The target is the C-terminal GST domain of maleylpyruvate isomerase from Ralstonia sp.

Target sequence: DADGRQRVRALAAIVGCDIHPINNRRILEYLRKTFGADEAAINAWCGTWISAGFDAYEALLAVDPKRGRYSFGDTPTLADCYLVPQVESARRFQVDLTPYPLIRAVDAACGELDAFRRAAPAAQPDSA

Starting binder sequence: GLDKELLEEAIDEKKDYLDELVEEKPFPDDPYFQMDVEYFRYKMYIIKELMIEFVEENPNDETLQELLEWLQEIIEEFIEYIINN

The two are predicted to dock like this:
């Protein structure tokens, strides 16, 4: 319904508008070249904004009575399509996900789905 | 499956177009660029696999339309990223 579509899009927008763009290549390269950021500083920068976005995402999951197995209900939605790759990115930047048990549960539930397993980067024939 | 193969071909055409855009960038070995491209491809592949499962299991016009909207949004986001990065 319209309320459900808005909820799904609000969750997806946290990742798509508030997390990933501020951690894009152009931002990280600027930090490295302009401020001399080393790998630890890059991880801290990414962790700052991933954590800020995941704080909001986790809070929205916690208060939603319609949250089921996934980000919204018991069927994967656009929100899960944004969340799962961002969780993978968070792990690559060594972000501590301990504060986010609902996000971790949703990510794990998605990981049990054949569609998400087949989509994963490690499952792609062109992975280098 | 009957509609599965046509769907896969259509999605593969979009992937080929995006791959051409990625290959035109002057920094193919940049690890942050590679991580970003992987992130966007992961999103796109998830939608692809969900659409394939939907077609195989219980197709209906309303759900298919919603998945197509999601795919279009993810592709547009990826294109915008490539242009700006």

All structures and binding effects described here are computational predictions, with no experimental measurement behind them.

Round 1 tests I46F+Y81R, a predicted regression from the running best, which at this point is the starting design. In helix 2 of the binder, I46 rests against the target's C81, P85, F116 and A119. Phenylalanine keeps these partners and also reaches V84 and A120. In helix 3, Y81 lies against the target's N24, whereas arginine finds no lasting partner. The binder shifts, and its F27 and D30 come away from the target's R25. Crowding at 46 or the missing ring at 81 could be responsible.

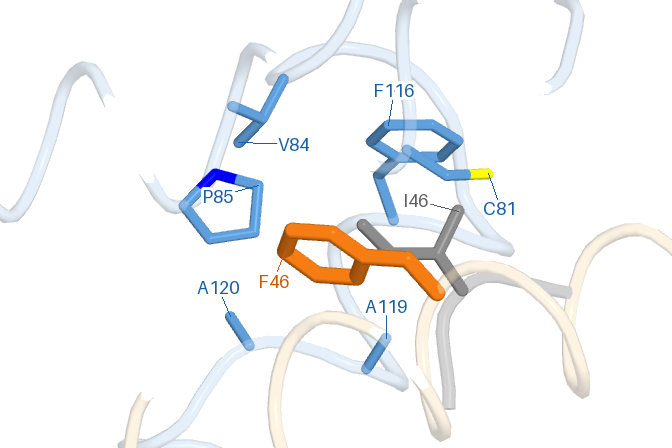
I46F among the target's C81, V84, P85, F116, A119 and A120, with the old side chain gray, the new one orange and target residues blue. Here and below, any dashes link polar atoms that lie close in one sampled model; the text counts only contacts that most of the models share.

With Y42L+I46V in round 2, the binder is predicted to bind the target less readily. Its Y42, in helix 2, spreads over a largely nonpolar patch formed by the target's V84, P85, E88, A119, A120 and P121. Leucine covers only P85 and A119, while the shorter valine at 46 loses P85. Both mutations remove nonpolar bulk, probably leaving this surface poorly filled.

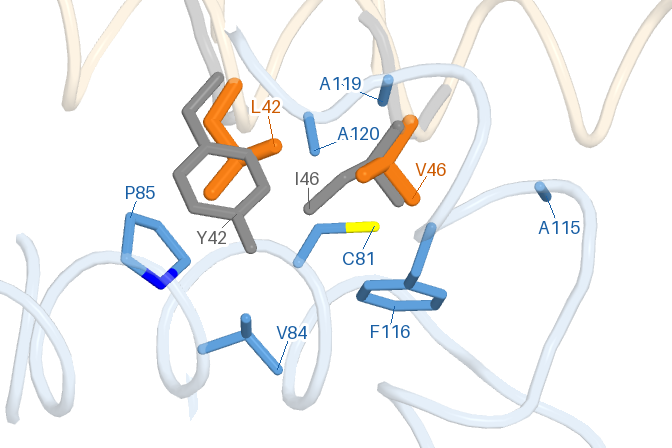
Y42L+I46V beside the target's C81, V84, P85, F116 and A119.

In round 3, the complex bearing I47L+E53D is likely no different in strength from the running best. Both sites are in binder helix 2. Leucine touches the target's C81 as isoleucine does. Aspartate gives up glutamate's contact and backbone hydrogen bond with the target's A115 but keeps the salt bridge to R118, which may be enough. The starting design stays.

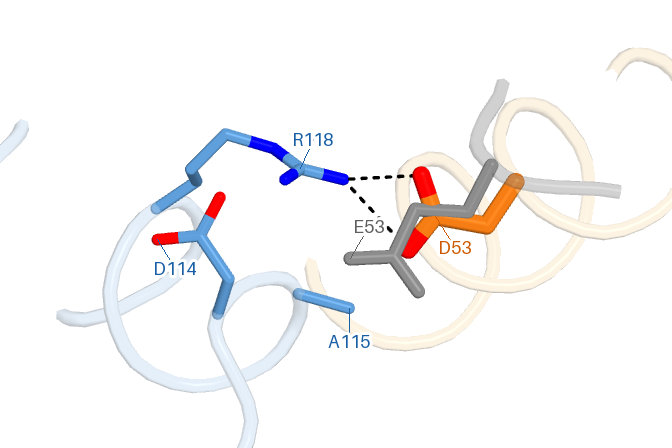
E53D near the target's D114, A115 and R118.

In round 4, Y39W+W70E is expected to loosen the binder's hold on the target. Tryptophan at 39, in helix 2, meets the target's H20 and P85 just as tyrosine does, but the binder's neighboring F40 loses H20. Glutamate at 70, in helix 3, keeps the target's L78, loses T77 and hydrogen-bonds to Y82. The pair does not reveal which mutation is costly.

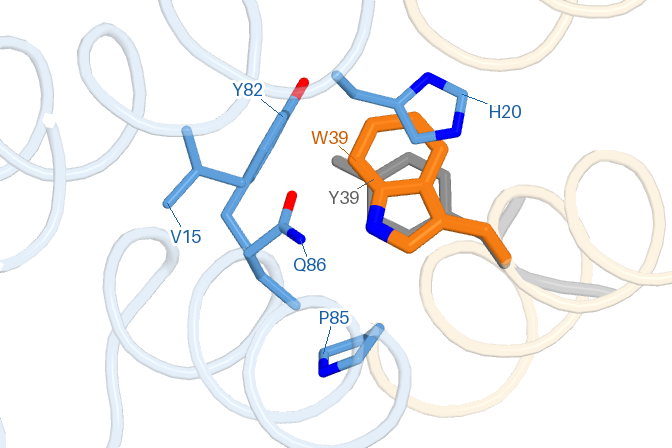
Y39W with the target's V15, H20, Y82, P85 and Q86.

Round 5 introduces P28K, which is predicted to improve binding. Neither proline nor lysine at this binder loop position makes steady contact with the target, and the nearby D30 even loses its salt bridge to the target's R25. The contacts do not explain the gain, although replacing a rigid proline could let the loop settle differently. P28K is carried forward into the running best.

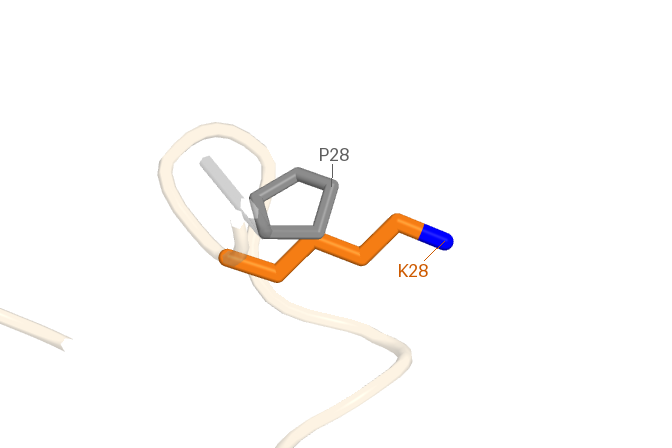
P28K, with no target residue close enough to draw.

Round 6 places Y42W+K43L in the binder, and its predicted binding is on par with the running best. Tryptophan covers the same target patch as tyrosine, suggesting that another broad ring can serve at 42. Next door, K43 lies along the target's C81, Y82 and P85, while leucine retains only Y82. Neither mutation is kept.

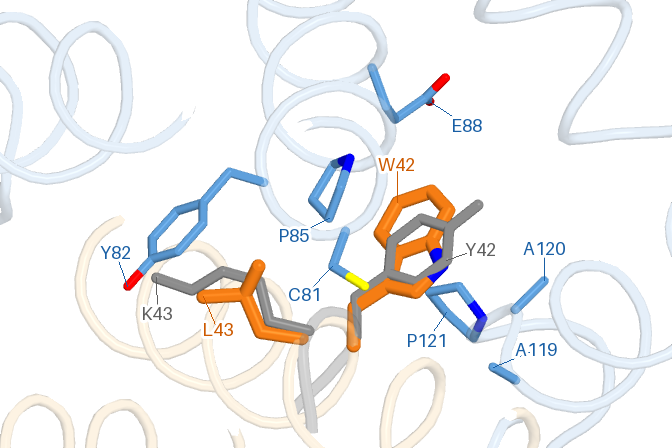
Y42W+K43L facing the target's C81, Y82, P85, E88 and P121.

Round 7 tests F27V+E49Q, a computed regression from the running best. The binder's loop residue F27 leans on the target's R25, a favorable pairing of aromatic ring and arginine that valine cannot reproduce. In helix 2, glutamine replaces E49's salt bridge to the target's R118 with a hydrogen bond and loses A119. The binder moves on the target, possibly because anchors at both sites are weakened.

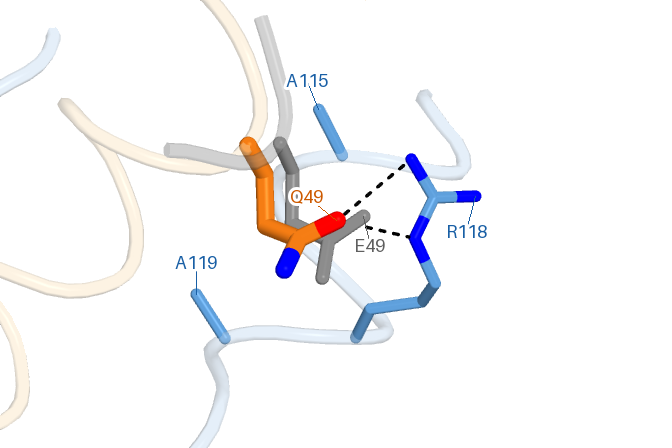
E49Q beside the target's A115, R118 and A119.

With D36T+I46V in round 8, the binder is predicted to bind far less readily. D36, in helix 2, hydrogen-bonds to the target's H20 and to the backbone of R25. Threonine still touches H20 but makes neither bond, and the binder's D30 and Y32 no longer rest on R25. Valine at 46 again falls short of the target's P85. The lost hydrogen bonds plausibly add to the poorer fit, though neither mutation is isolated.

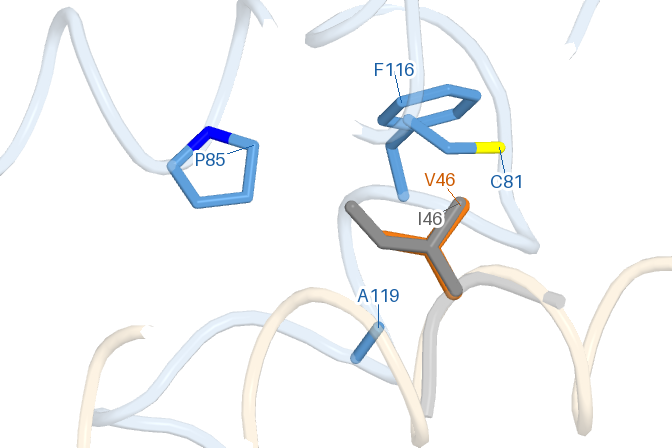
I46V with the target's C81, P85, F116 and A119.

In round 9, the complex bearing F27W+E49I is likely looser than the running best. Tryptophan leaves the target's R25 and merely grazes E29 and K33. Isoleucine preserves the contacts with the target's A115, R118 and A119 but cannot form a salt bridge. The binder shifts much as in round 7, hinting that an aromatic ring at 27 helps only if it sits against R25.

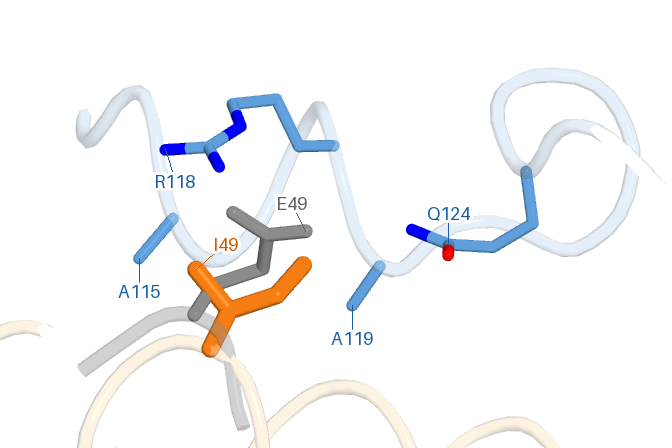
E49I near the target's A115, R118, A119 and Q124.

In round 10, K43L alone leaves the predicted hold on the target as it was. This time leucine matches lysine's contacts with the target's C81, Y82 and P85. Lysine therefore seems to contribute through its hydrocarbon stem rather than its charge. The running best keeps K43.

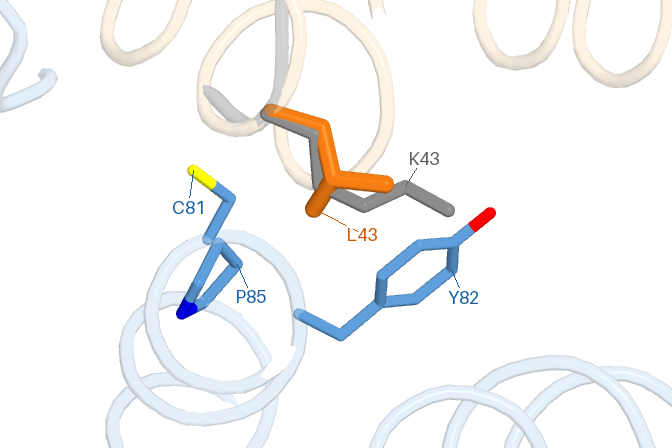
K43L against the target's C81, Y82 and P85.

Round 11 introduces Y42I+I47L, which is predicted to impair binding severely. Isoleucine at 42 reaches only the target's P85 and P121, leucine at 47 scarcely meets C81, and the binder slips into a different position. Because I47L is tolerated alongside E53D in round 3, the loss of the broad ring at 42 is the likelier cause.

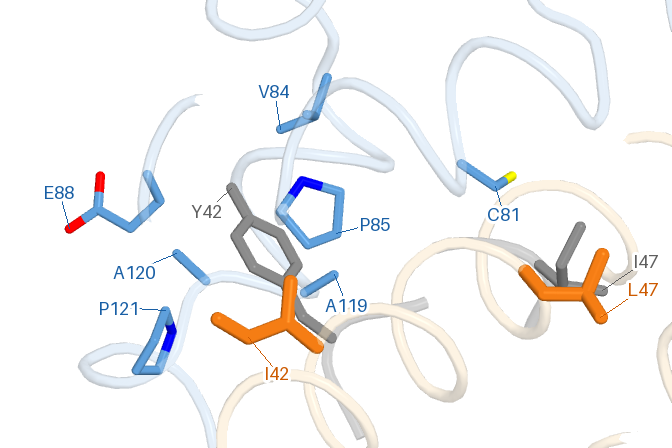
Y42I+I47L with the target's C81, V84, P85, A119 and P121.

Round 12 places E49N+Y81F in the binder, giving predicted binding on par with the running best. Asparagine loses the salt bridge but hydrogen-bonds to the target's R118 and the backbone of A115. Phenylalanine lies against the target's N24 as tyrosine does. Neither the charge at 49 nor the hydroxyl at 81 appears essential, which casts more suspicion on the F27 mutations of rounds 7 and 9. The pair is not carried forward.

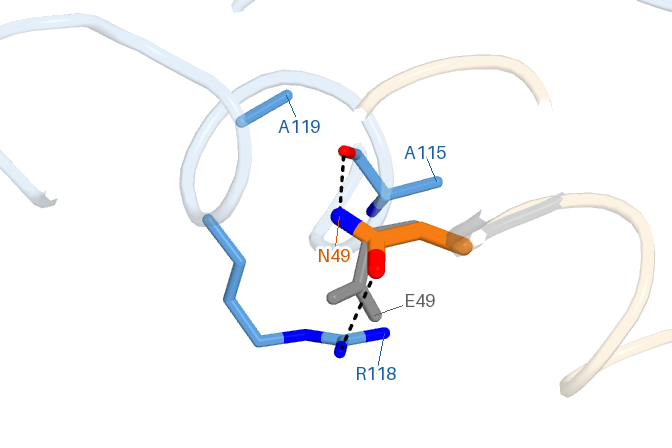
E49N beside the target's A115, R118 and A119.

Round 13 tests Y42W alone, with no predicted change from the running best. Tryptophan loses the target's A119 but still spans V84, P85, E88, A120 and P121. Set against the leucine and isoleucine variants, this suggests that broad aromatic coverage matters more than which ring provides it. Y42 stays.

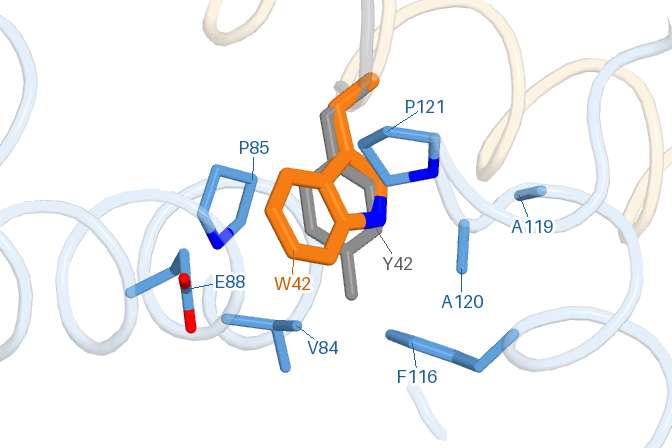
Y42W over the target's V84, P85, E88, A120 and P121.

With W70E in round 14, the binder is expected to bind as before. Glutamate loses tryptophan's contact with the target's T77 but still touches L78. The large ring seems dispensable, so Y39W becomes the stronger suspect in round 4, although that round lacks P28K. The running best keeps W70.

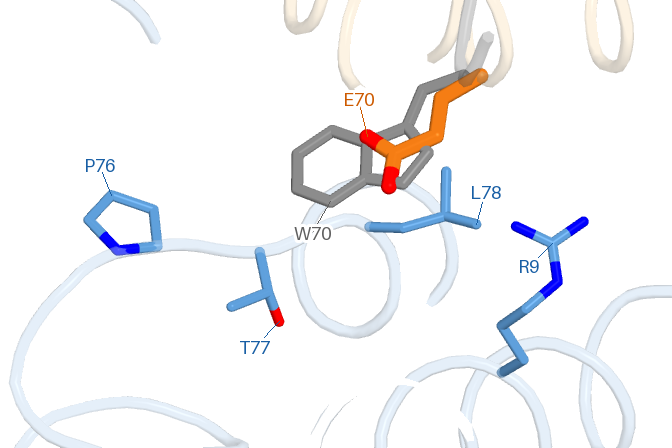
W70E near the target's R9, P76, T77 and L78.

In round 15, the complex bearing W70R is likely looser than the running best. Like glutamate, arginine keeps the target's L78 and loses T77, but it also brings a positive charge close to the target's R9. Since the acidic replacement is tolerated, repulsion explains the result better than the missing ring does.

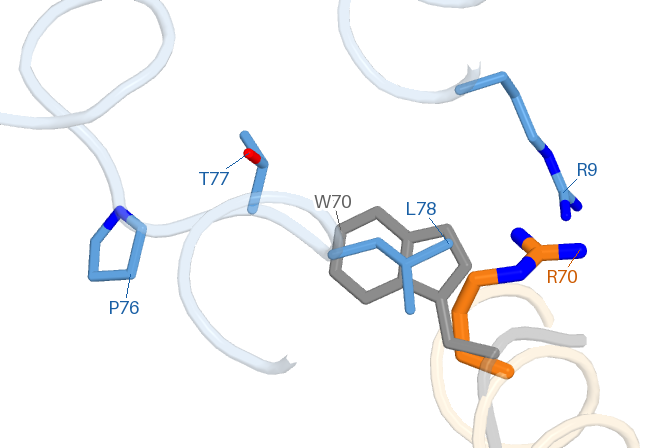
W70R near the target's R9, P76, T77 and L78.

In round 16, Y32R+F40H is predicted to loosen the binder's hold. The binder's Y32, in helix 2, nestles among the target's R25, L28, R32, I42 and F93. Arginine retains only I42 and, despite a new salt bridge to the target's E39, sits near the like-charged R32. Histidine at 40 keeps phenylalanine's contact with the target's H20. The binder shifts, and the changed contacts point toward position 32, though F40H may contribute.

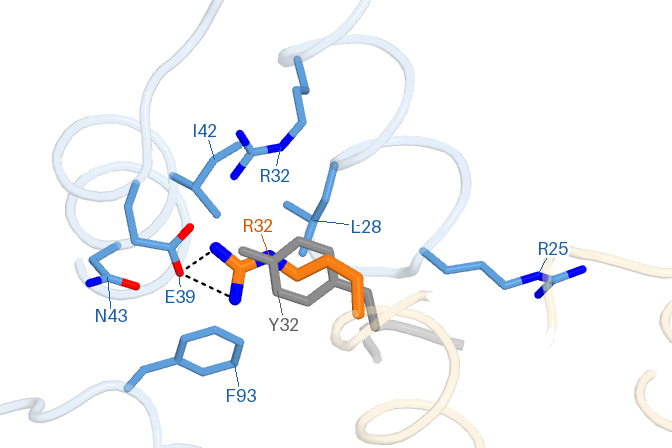
Y32R among the target's R25, L28, R32, E39, I42 and F93.

Round 17 introduces I74L+N85Q, which is predicted to improve binding. In helix 3, leucine keeps isoleucine's contact with the target's Y82 and adds L78. At the binder's C-terminus, the longer glutamine preserves asparagine's interactions with the target's R25 and R26 and gains a further hydrogen bond to R25. Closer nonpolar fit, the added bond or both could account for the gain, and both mutations are kept.

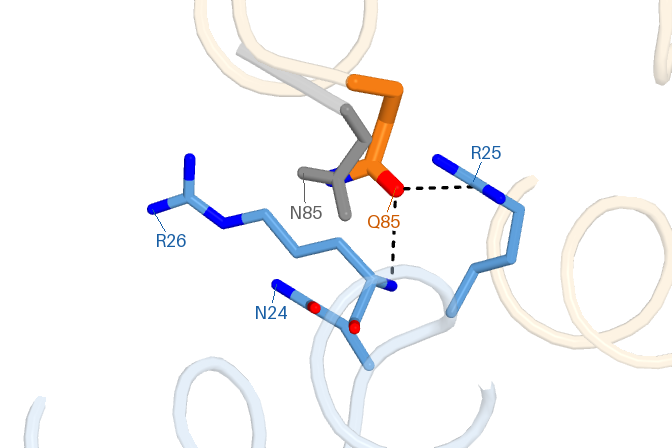
N85Q beside the target's N24, R25 and R26.

The best design overall is the starting binder with P28K+I74L+N85Q. It is predicted to bind better than the start, and its interface is modelled with confidence.

Final binder sequence: GLDKELLEEAIDEKKDYLDELVEEKPFKDDPYFQMDVEYFRYKMYIIKELMIEFVEENPNDETLQELLEWLQELIEEFIEYIINQ

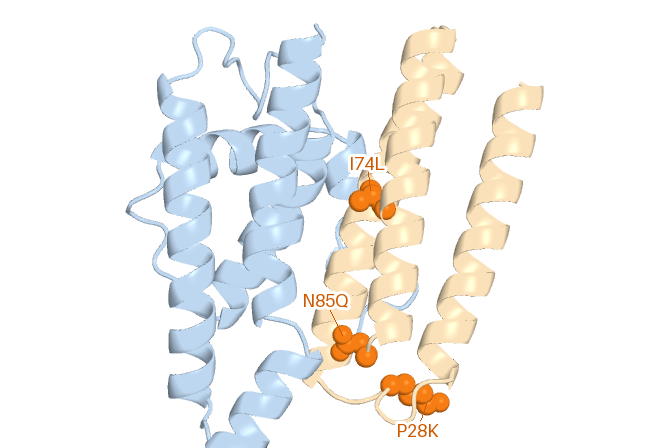
The final complex, with the target pale blue, the binder pale orange and the side chains that differ from the start as orange spheres.

The predictions favor a binder whose helix 2 fills the target's nonpolar surface around C81, P85 and A119. This calls for a broad aromatic ring at binder position 42, either tyrosine or tryptophan, with isoleucine at 46 and a hydrocarbon stretch at 43. Around the target's H20 and R25, they favor retaining the binder's F27, Y32 and Y39 and the hydrogen-bonding D36, although this evidence comes from paired mutations. Position 49 appears to suit a polar side chain that can engage the target's R118, and an acid at 53 pairs with the same arginine.

Along helix 3 and the C-terminus, the predictions favor leucine at 74 together with glutamine at 85, and either tyrosine or phenylalanine at 81. Lysine is preferred to proline at loop position 28, for reasons the contacts leave open. They weigh against smaller aliphatic side chains at 42, resizing 27 or 46, and placing arginine near the target's own arginines, most clearly at binder position 70 and probably at 32.